# Editing a nanobody against a Nocardia phosphopantetheine-binding protein

The target is a phosphopantetheine-binding protein from Nocardia terpenica, or possibly one domain of it.

Target sequence: MTAEPSPRQEPSAPSRSELLAMVADQLGRAPSELDPEANLLTEGLESLQMLRLVTRWRRSGLNVSFSVLAREQSVVAWERHLRAVAEESAS

Starting nanobody (VHH): QVQLVESGGGLVQAGGSLRLSCAASGSISSIDPVGWYRQAPGKQRELVAAITDNGILVYADSVKGRFTISRDNAKNTVYLQMNSLKPGDTAVYYCNLQRLSRGVSREYWGQGTQVTVSS

Predicted complex (target, then binder):
């Protein structure tokens, strides 16, 4: 009588749509209102909100760099970096 | 292992200034980020300010324009200059350092320094 083990939690990057939802939630908007290529600083994302997202991802095993995300602030750029981080952890 | 030692707290009148220091022992490379949190009685610990190795700055809205975070790499020390202090800034201030190296993150906390702002 062994409970089915939880799968080992390999970090997986959020999908484009999941990332849009996370960022839009921080901004108080619907995900459909957010252009994935828009500059998030211009859209009103604060560095505090960005650090909160980084902390969430690190808790899930995605050890993303805050300073890298701060240099390229768009959903497209963040998706690329998060995917790269997830692939490095899986290796 | 990193140890963090805060100093510079104390009692100050509203409108006054204090400068907090956080001296790190050990290696402080791969910082992402280092900074200050505070916790007032009955409230959750909140971020005040942070700075990365390459100088990116984070401030809570409540302190923008009044507080300045800076680093002195030669002394392995992070500073928080606090100007125009208000009674609402009364809290224990904690230094927090996050290291990220080769996919591993670690977080370090100081023991805290009390800041009390009286009217």
């Amino acid at each position: 009588m062994t409970a089915e083990p939880s799968p080992r939690q390999e970090p997986s990057a959020p999908s484009r749509s999941e990332l849009l939802a996370m960022v839009a939630d921080q901004l108080g908007r619907a995900p459909s209102e957010l252009d994935p290529e828009a500059n998030l600083l211009t859209e009103g994302l604060e560095s505090l909100q960005m650090l909160r997202l980084v902390t969430r991802w690190r808790r899930s095993g995605l050890n993303v760099s805050f300073s890298v995300l701060a240099r390229e602030q768009s959903v497209v750029a963040w998706e690329r970096h998060l995917r790269a981080v997830a692939e490095e952890s899986a290796s | 292992q990193v140890q963090l030692v805060e100093s510079g707290g104390g009692l100050v009148q509203a409108g006054g200034s204090l400068r907090l220091s956080c001296a790190a022992s050990g290696s402080i490379s791969s910082i992402d980020p280092v900074g200050w949190y505070r916790q007032a009685p009955g409230k959750q610990r909140e971020l005040v300010a942070a700075i990365t190795d390459n100088g990116i700055l984070v401030y809570a809205d409540s302190v923008k324009g009044r507080f300045t975070i800076s680093r002195d790499n030669a002394k392995n020390t992070v500073y928080l200059q606090m100007n125009s202090l208000k009674p609402g800034d009364t809290a224990v201030y904690y230094c927090n350092l996050q290291r990220l190296s080769r996919g591993v993150s670690r977080e370090y906390w100081g023991q805290g320094t009390q800041v009390t702002v009286s009217s």

The target's site combines a helical stretch from S47 to R59 with F66 and the loop residues E46 and N63 to S65. Both chains are numbered sequentially, without antibody numbering.

Every gain, loss or unchanged outcome here is a computational estimate, as is every structure. Each trial edits the nanobody and is compared with the template, the best design so far.

## I56D + L57M

What do an acid and a methionine do in CDR2?

Result: The pair is predicted to diminish binding. The template's I56 rests against target F66 and A70, while its L57 only grazes target S47. The variant cannot be placed reliably. Putting a charge against nonpolar groups may be the cost, though neither edit is tested alone.

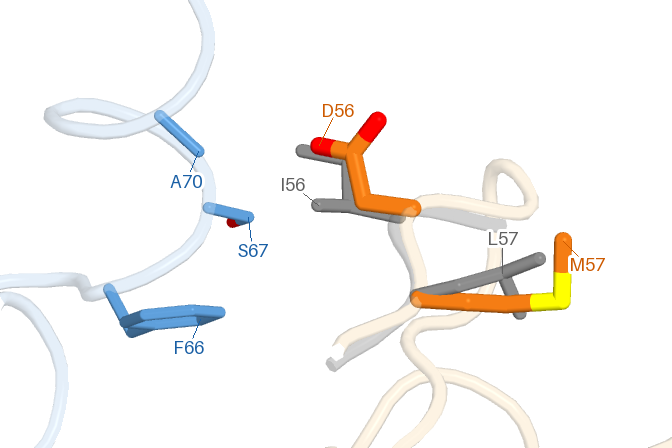
I56D + L57M laid onto the earlier pose near target F66, S67 and A70, with old side chains gray, new ones orange and target residues blue. Dashes in these pictures mark polar contacts in a single prediction; only those that persist from model to model count as bonds in the text.

## V58N + G103T

How does the design fare with polar side chains in CDR2 and CDR3?

Result: It is far less likely to bind, by the model. Binder V58 sits against target S47, L48 and F66, and binder G103 hydrogen-bonds to target N63 through its backbone. No dependable pose emerges. Asparagine may suit the greasy patch poorly, or threonine may restrict the loop.

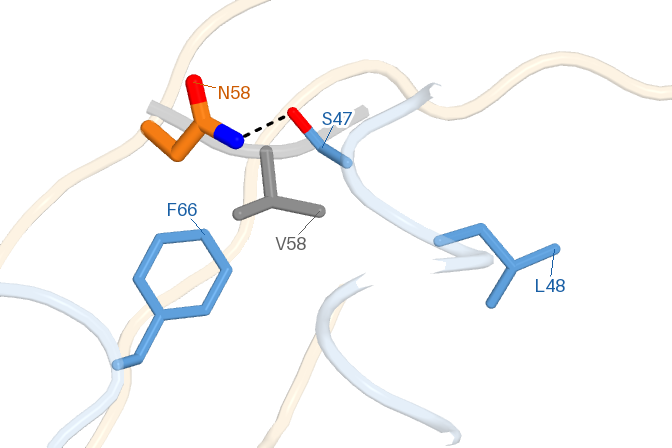
V58N beside target S47, L48 and F66.

## V58S

What about serine at binder position 58?

Result: The edit is computed to be unfavorable. The variant's placement is uncertain, but serine is smaller and more polar than valine, so it probably covers target L48 and F66 less well.

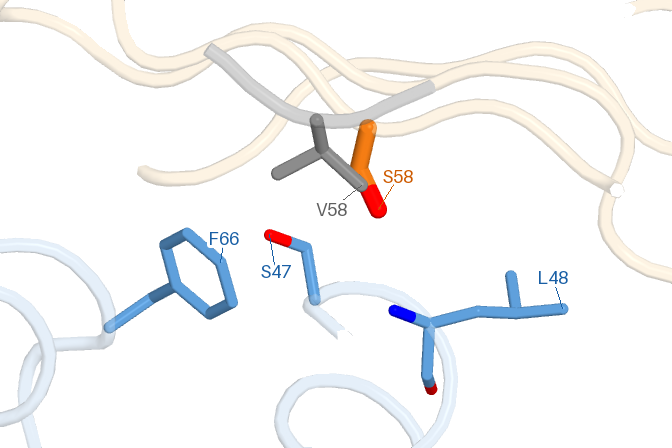
V58S with target S47, L48 and F66.

## V58M + S105A

What follows from methionine in CDR2 and alanine in CDR3?

Result: The predicted effect is positive, and the pair enters the template. Binder M58 keeps valine's contacts with target S47, L48 and F66 and also reaches L51, as suits a long, flexible, nonpolar side chain. Binder S105 hydrogen-bonds to target N63, whereas A105 bonds to it through the backbone and nestles against both N63 and target R58. Either edit could supply the gain.

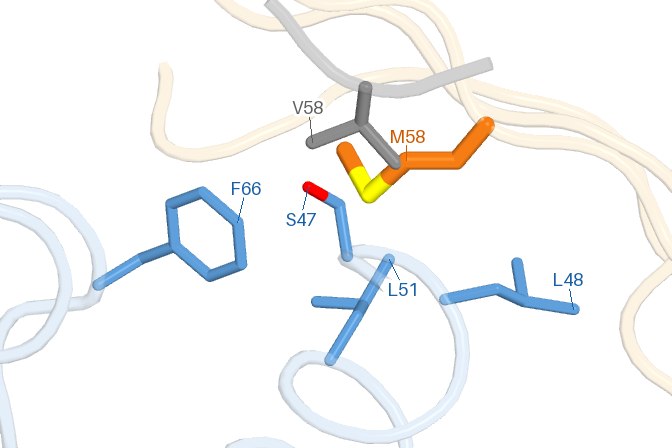
V58M among target S47, L48, L51 and F66.

## R99D

Does reversing a charge in CDR3 matter?

Result: R99D is predicted to boost binding and is carried forward. Neither residue touches the target steadily, although binder I56 now regains contact with target F66. The contacts offer no direct explanation, but a more negative binder may suit a site bearing R52, R58 and R59.

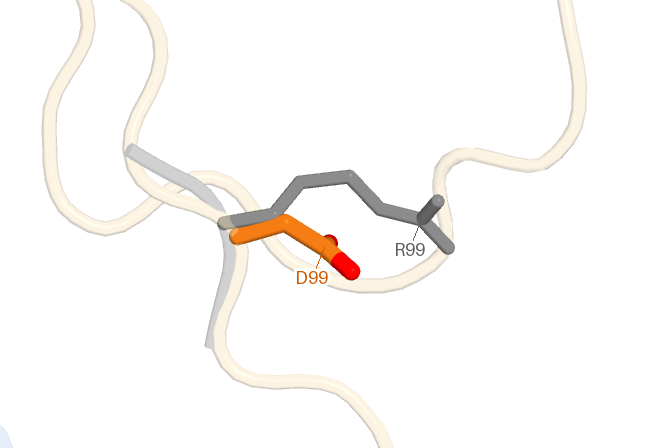
R99D, with no target residue close enough to draw.

## G103H

What happens when histidine replaces this CDR3 glycine?

Result: The variant is less likely to bind, by the model, so G103 stays. Both residues make the same backbone hydrogen bond to target N63, leaving the drop unexplained by contacts. The loop may prefer glycine's conformational freedom.

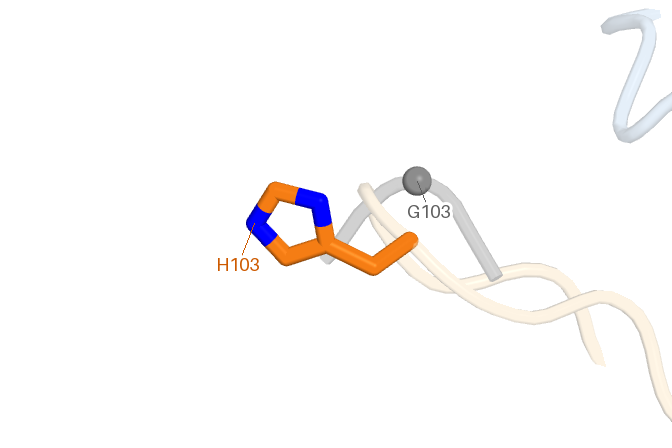
G103H, with no target residue within drawing range.

## D32E + P33E

How do neighboring glutamates fare in CDR1?

Result: The pair is computed to be favorable and joins the template. Binder D32 forms a salt bridge with target R58 and hydrogen-bonds to the F66 backbone. The longer E32 preserves both, lies along R58 and bonds to target S65, while giving up the bonds to target S67 and the packing on F66. Binder E33 keeps proline's contact with target L51 and adds its own salt bridge to R58.

Elsewhere, binder Y37 gains a hydrogen bond to target R59. Binder Q98 settles against target R58 but loses a bond to T55, and binder I56 leaves target F66. Surrounding R58 with acids plausibly explains the gain, though the edits share the credit.

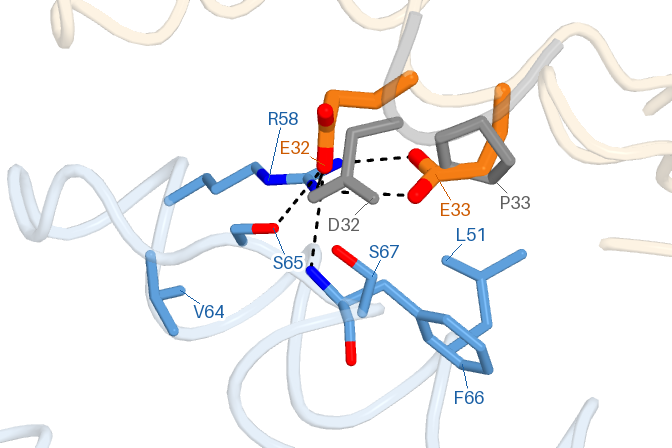
D32E + P33E with target L51, R58, V64, S65, F66 and S67.

## L100I

Is isoleucine interchangeable with leucine in CDR3?

Result: The predicted effect is negative. Binder L100 lies across target N63 and S65, while I100 retains only S65. The two are equal in size, so branching nearer the backbone probably spoils the fit.

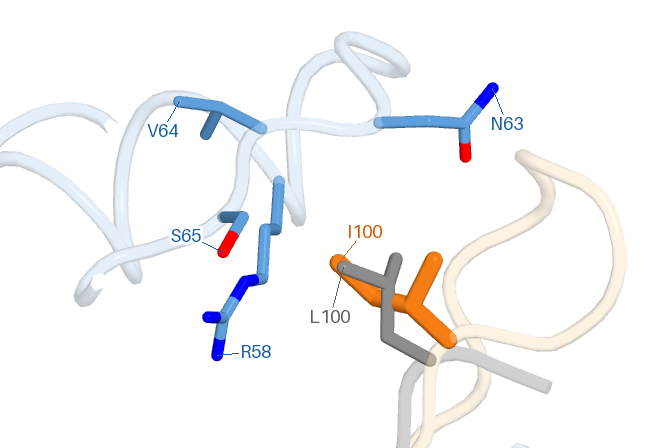
L100I near target R58, N63, V64 and S65.

## T52W

What does an aromatic ring do at binder position 52?

Result: T52W is predicted to diminish binding sharply. The template's threonine sits against target F66, and with tryptophan no convincing complex forms. The space beside F66 may be too tight for such a large ring.

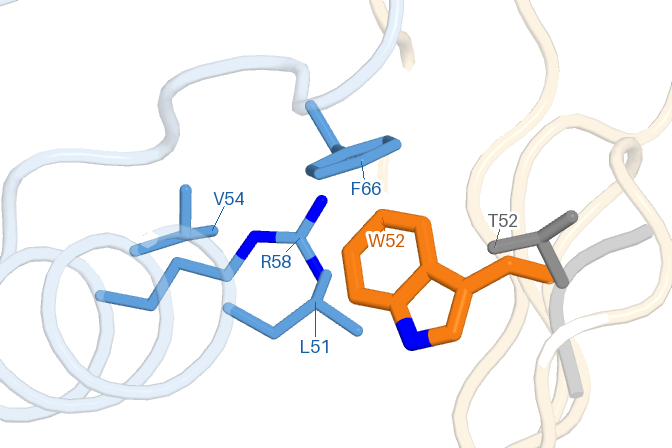
T52W with target L51, V54, R58 and F66.

## E33Y + T52D

What comes of tyrosine in CDR1 and aspartate in CDR2?

Result: The combination is computed to be strongly unfavorable. Binder Y33 still touches target L51 but cannot make glutamate's salt bridge to R58, and binder D52 only brushes target F66, which threonine packs against. Binder E32 and Q98 stop packing on target R58, and E32 loses its bond to S65. Both charge pairing and nonpolar contact appear to suffer.

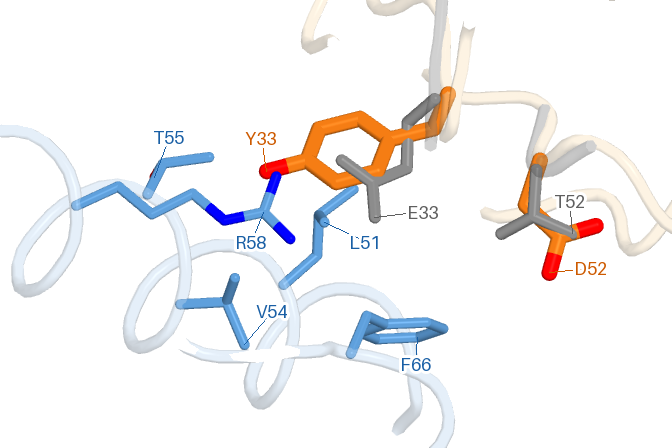
E33Y + T52D near target L51, V54, T55, R58 and F66.

## A50S + L100W

How do serine in CDR2 and tryptophan in CDR3 affect the design?

Result: It becomes much less likely to bind, by the model. Binder A50 grazes target L51, while S50 has no stable contact. The nanobody adopts a different pose, with W100 on target L48, away from leucine's partners N63 and S65. The ring may not fit the original spot, though serine could contribute.

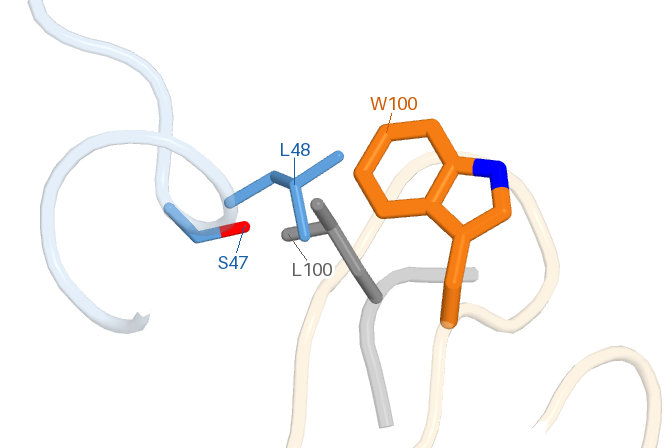
L100W near target S47 and L48, with the old binder laid onto the new pose.

## E32G

What happens without a side chain at binder position 32?

Result: The predicted effect is strongly negative. Glycine keeps none of glutamate's contacts with target R58, S65 and F66. Binder Y37 loses its bond to target R59, and binder L100 shifts from target N63 to R58. A new hydrogen bond from binder D53 to target S67 evidently cannot compensate. This lone edit suggests that E32 anchors the interface.

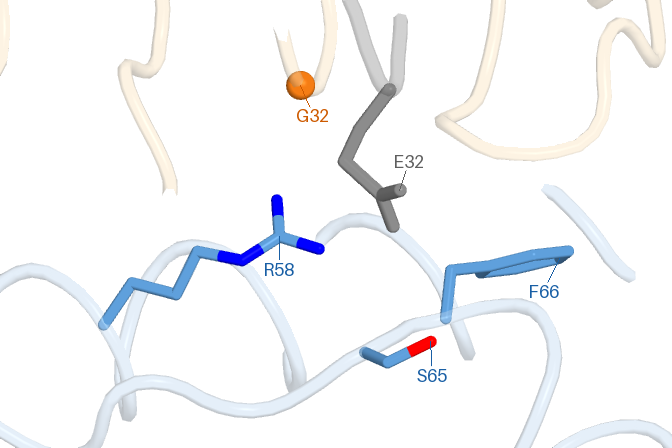
E32G beside target R58, S65 and F66.

## L57P + M58V

What do proline and valine do side by side in CDR2?

Result: Together they are predicted to diminish binding greatly. Binder position 57 has no steady contact either way, and V58 keeps target S47, L48 and L51 but loses methionine's contact with F66. Binder D53 and N54 pick up target S67, while binder K64 loses its salt bridge to target E46, and binder E32 and Q98 no longer pack on target R58. Valine's shorter reach or a backbone distorted by proline could be responsible.

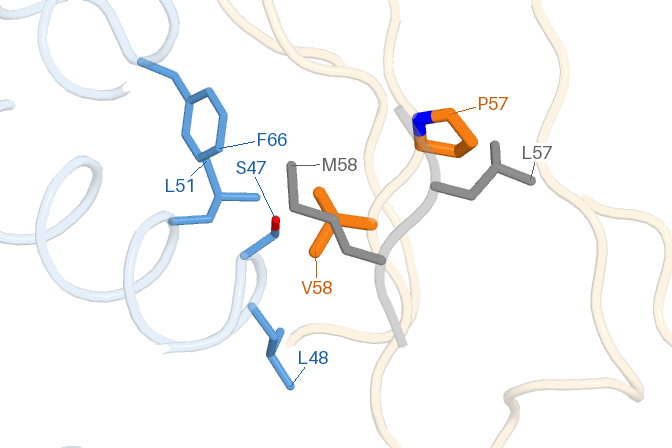
M58V + L57P with target S47, L48, L51 and F66.

## L100V + G103Q

How does CDR3 respond to valine and glutamine?

Result: The pair is computed to be highly unfavorable. Binder V100 touches target R58 in place of N63 and S65, while binder Q103 retains glycine's backbone bond to N63. Binder R102 gains a backbone bond to target N63 and a salt bridge to E88, but binder E32 stops packing on target R58. Added contacts need not mean a better fit, and both positions also fare poorly when edited alone.

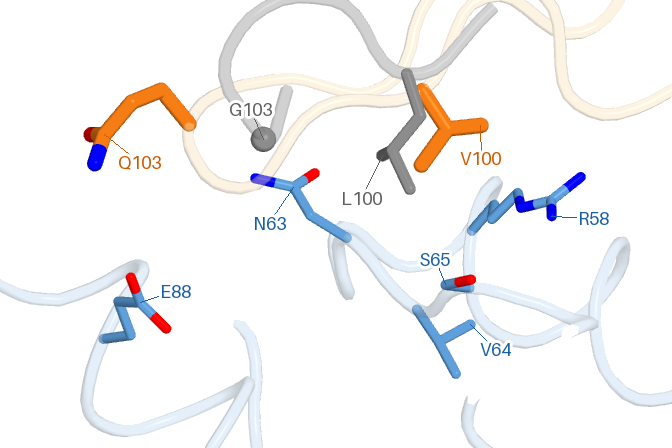
L100V + G103Q near target R58, N63, V64, S65 and E88.

## N54S

Does serine at binder position 54 make a difference?

Result: The predicted effect is essentially neutral, and the template keeps N54. Neither side chain holds a steady contact with the target, which probably explains the tolerance.

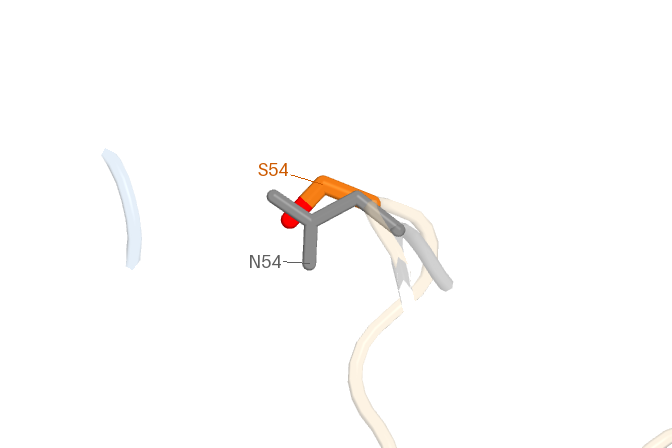
N54S, with no target residue near enough to show.

## V104A + A105K

What follows from alanine and lysine in CDR3?

Result: The variant is far less likely to bind, by the model. The template's V104 skims target N63, and its A105 tucks against target R58 and N63. The variant has no trustworthy pose. A long, positive lysine could crowd or repel R58, though losing valine may matter too.

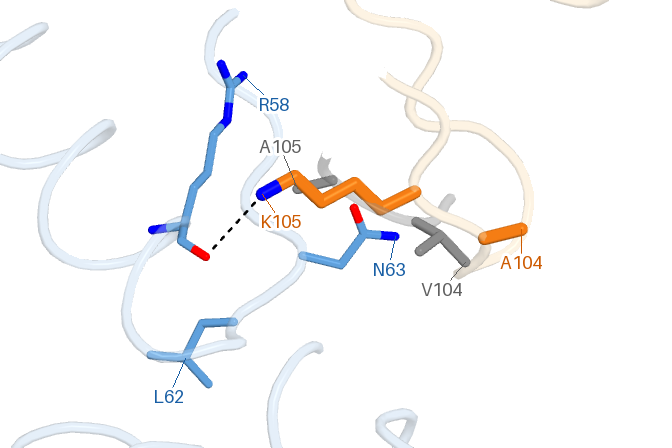
A105K + V104A beside target R58, L62 and N63.

## L100G

What does glycine do at binder position 100?

Result: L100G is predicted to diminish binding severely. The complex cannot be modelled with confidence. Glycine removes the side chain that covers target N63 and S65 and may loosen CDR3, again suggesting that leucine's shape matters.

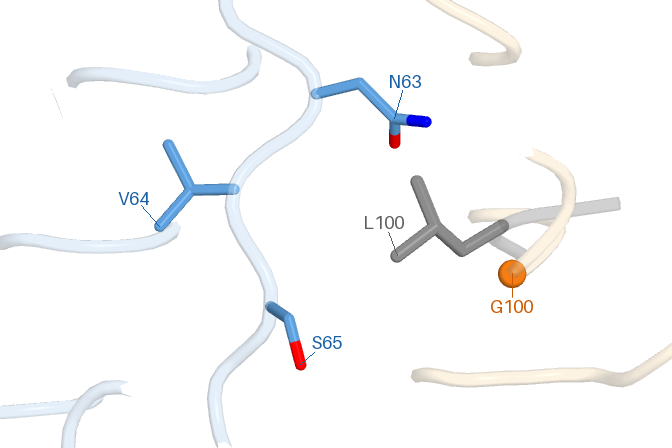
L100G with target N63, V64 and S65.

## V104A + A105S

How does V104A fare alongside serine?

Result: The predicted effect is markedly negative. Binder A104 skims target N63 just as valine does. Binder S105 keeps alanine's contact with target R58 and backbone bond to N63, but swaps packing on N63 for another hydrogen bond. Binder E32 also stops packing on target R58. These modest changes do not fully explain the drop, and V104A may unsettle the loop itself.

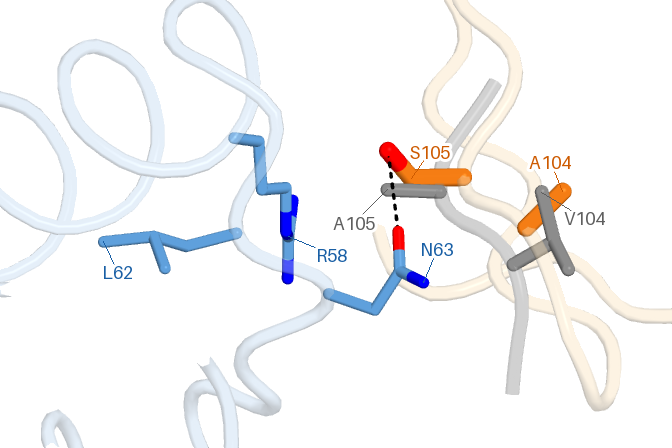
A105S + V104A near target R58, L62 and N63.

## T52E + A105Q

What do longer polar side chains do at these binder positions?

Result: The pair is computed to be very unfavorable. In the template, T52 meets target F66, and A105 meets target R58 and N63. The variant yields no reliable pose. Both spots may prefer compact, uncharged residues, but the effects cannot be separated.

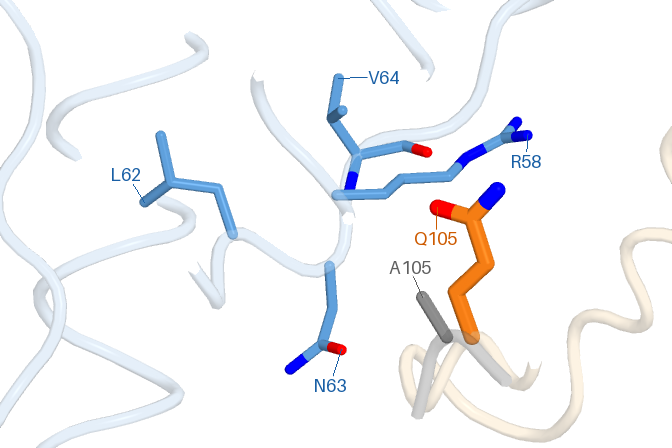
A105Q laid onto the earlier pose, with target R58, L62, N63 and V64.

## The best design

The best design carries D32E + P33E + V58M + R99D + S105A. It is far more likely to bind than the starting nanobody, by the model, and its interface is predicted with confidence.

Final sequence: QVQLVESGGGLVQAGGSLRLSCAASGSISSIEEVGWYRQAPGKQRELVAAITDNGILMYADSVKGRFTISRDNAKNTVYLQMNSLKPGDTAVYYCNLQDLSRGVAREYWGQGTQVTVSS

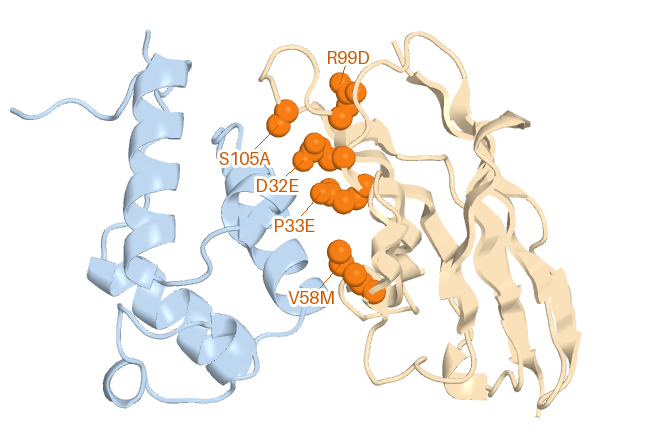
The whole final complex, with the target pale blue, the binder pale orange and side chains that differ from the start as orange spheres.

## What this target wants from a binder

The predictions favor acids around the target's arginines. Binder E32 and E33 pair with target R58, supported by binder Q98, while binder Y37 and E107 engage target R59. Aspartate is also preferred to arginine at binder position 99, without steady contact.

On the target's L48, L51 and F66 patch, they favor nonpolar cover from binder L47 and M58, with a compact T52 against F66. Nearby, binder K64 pairs with target E46.

Along the target's N63 to S65 loop, they favor leucine at binder position 100, plus glycine at 103 and alanine at 105, both bonding to N63 through the backbone. V104 is safest left in place.

The predictions argue against removing binder E32's side chain, putting a small polar residue at 58 or a bulky ring at 52, and reshaping L100 or G103. Acids at binder positions 52 and 56 and long side chains at 105 also look risky, though those are only tried alongside other edits.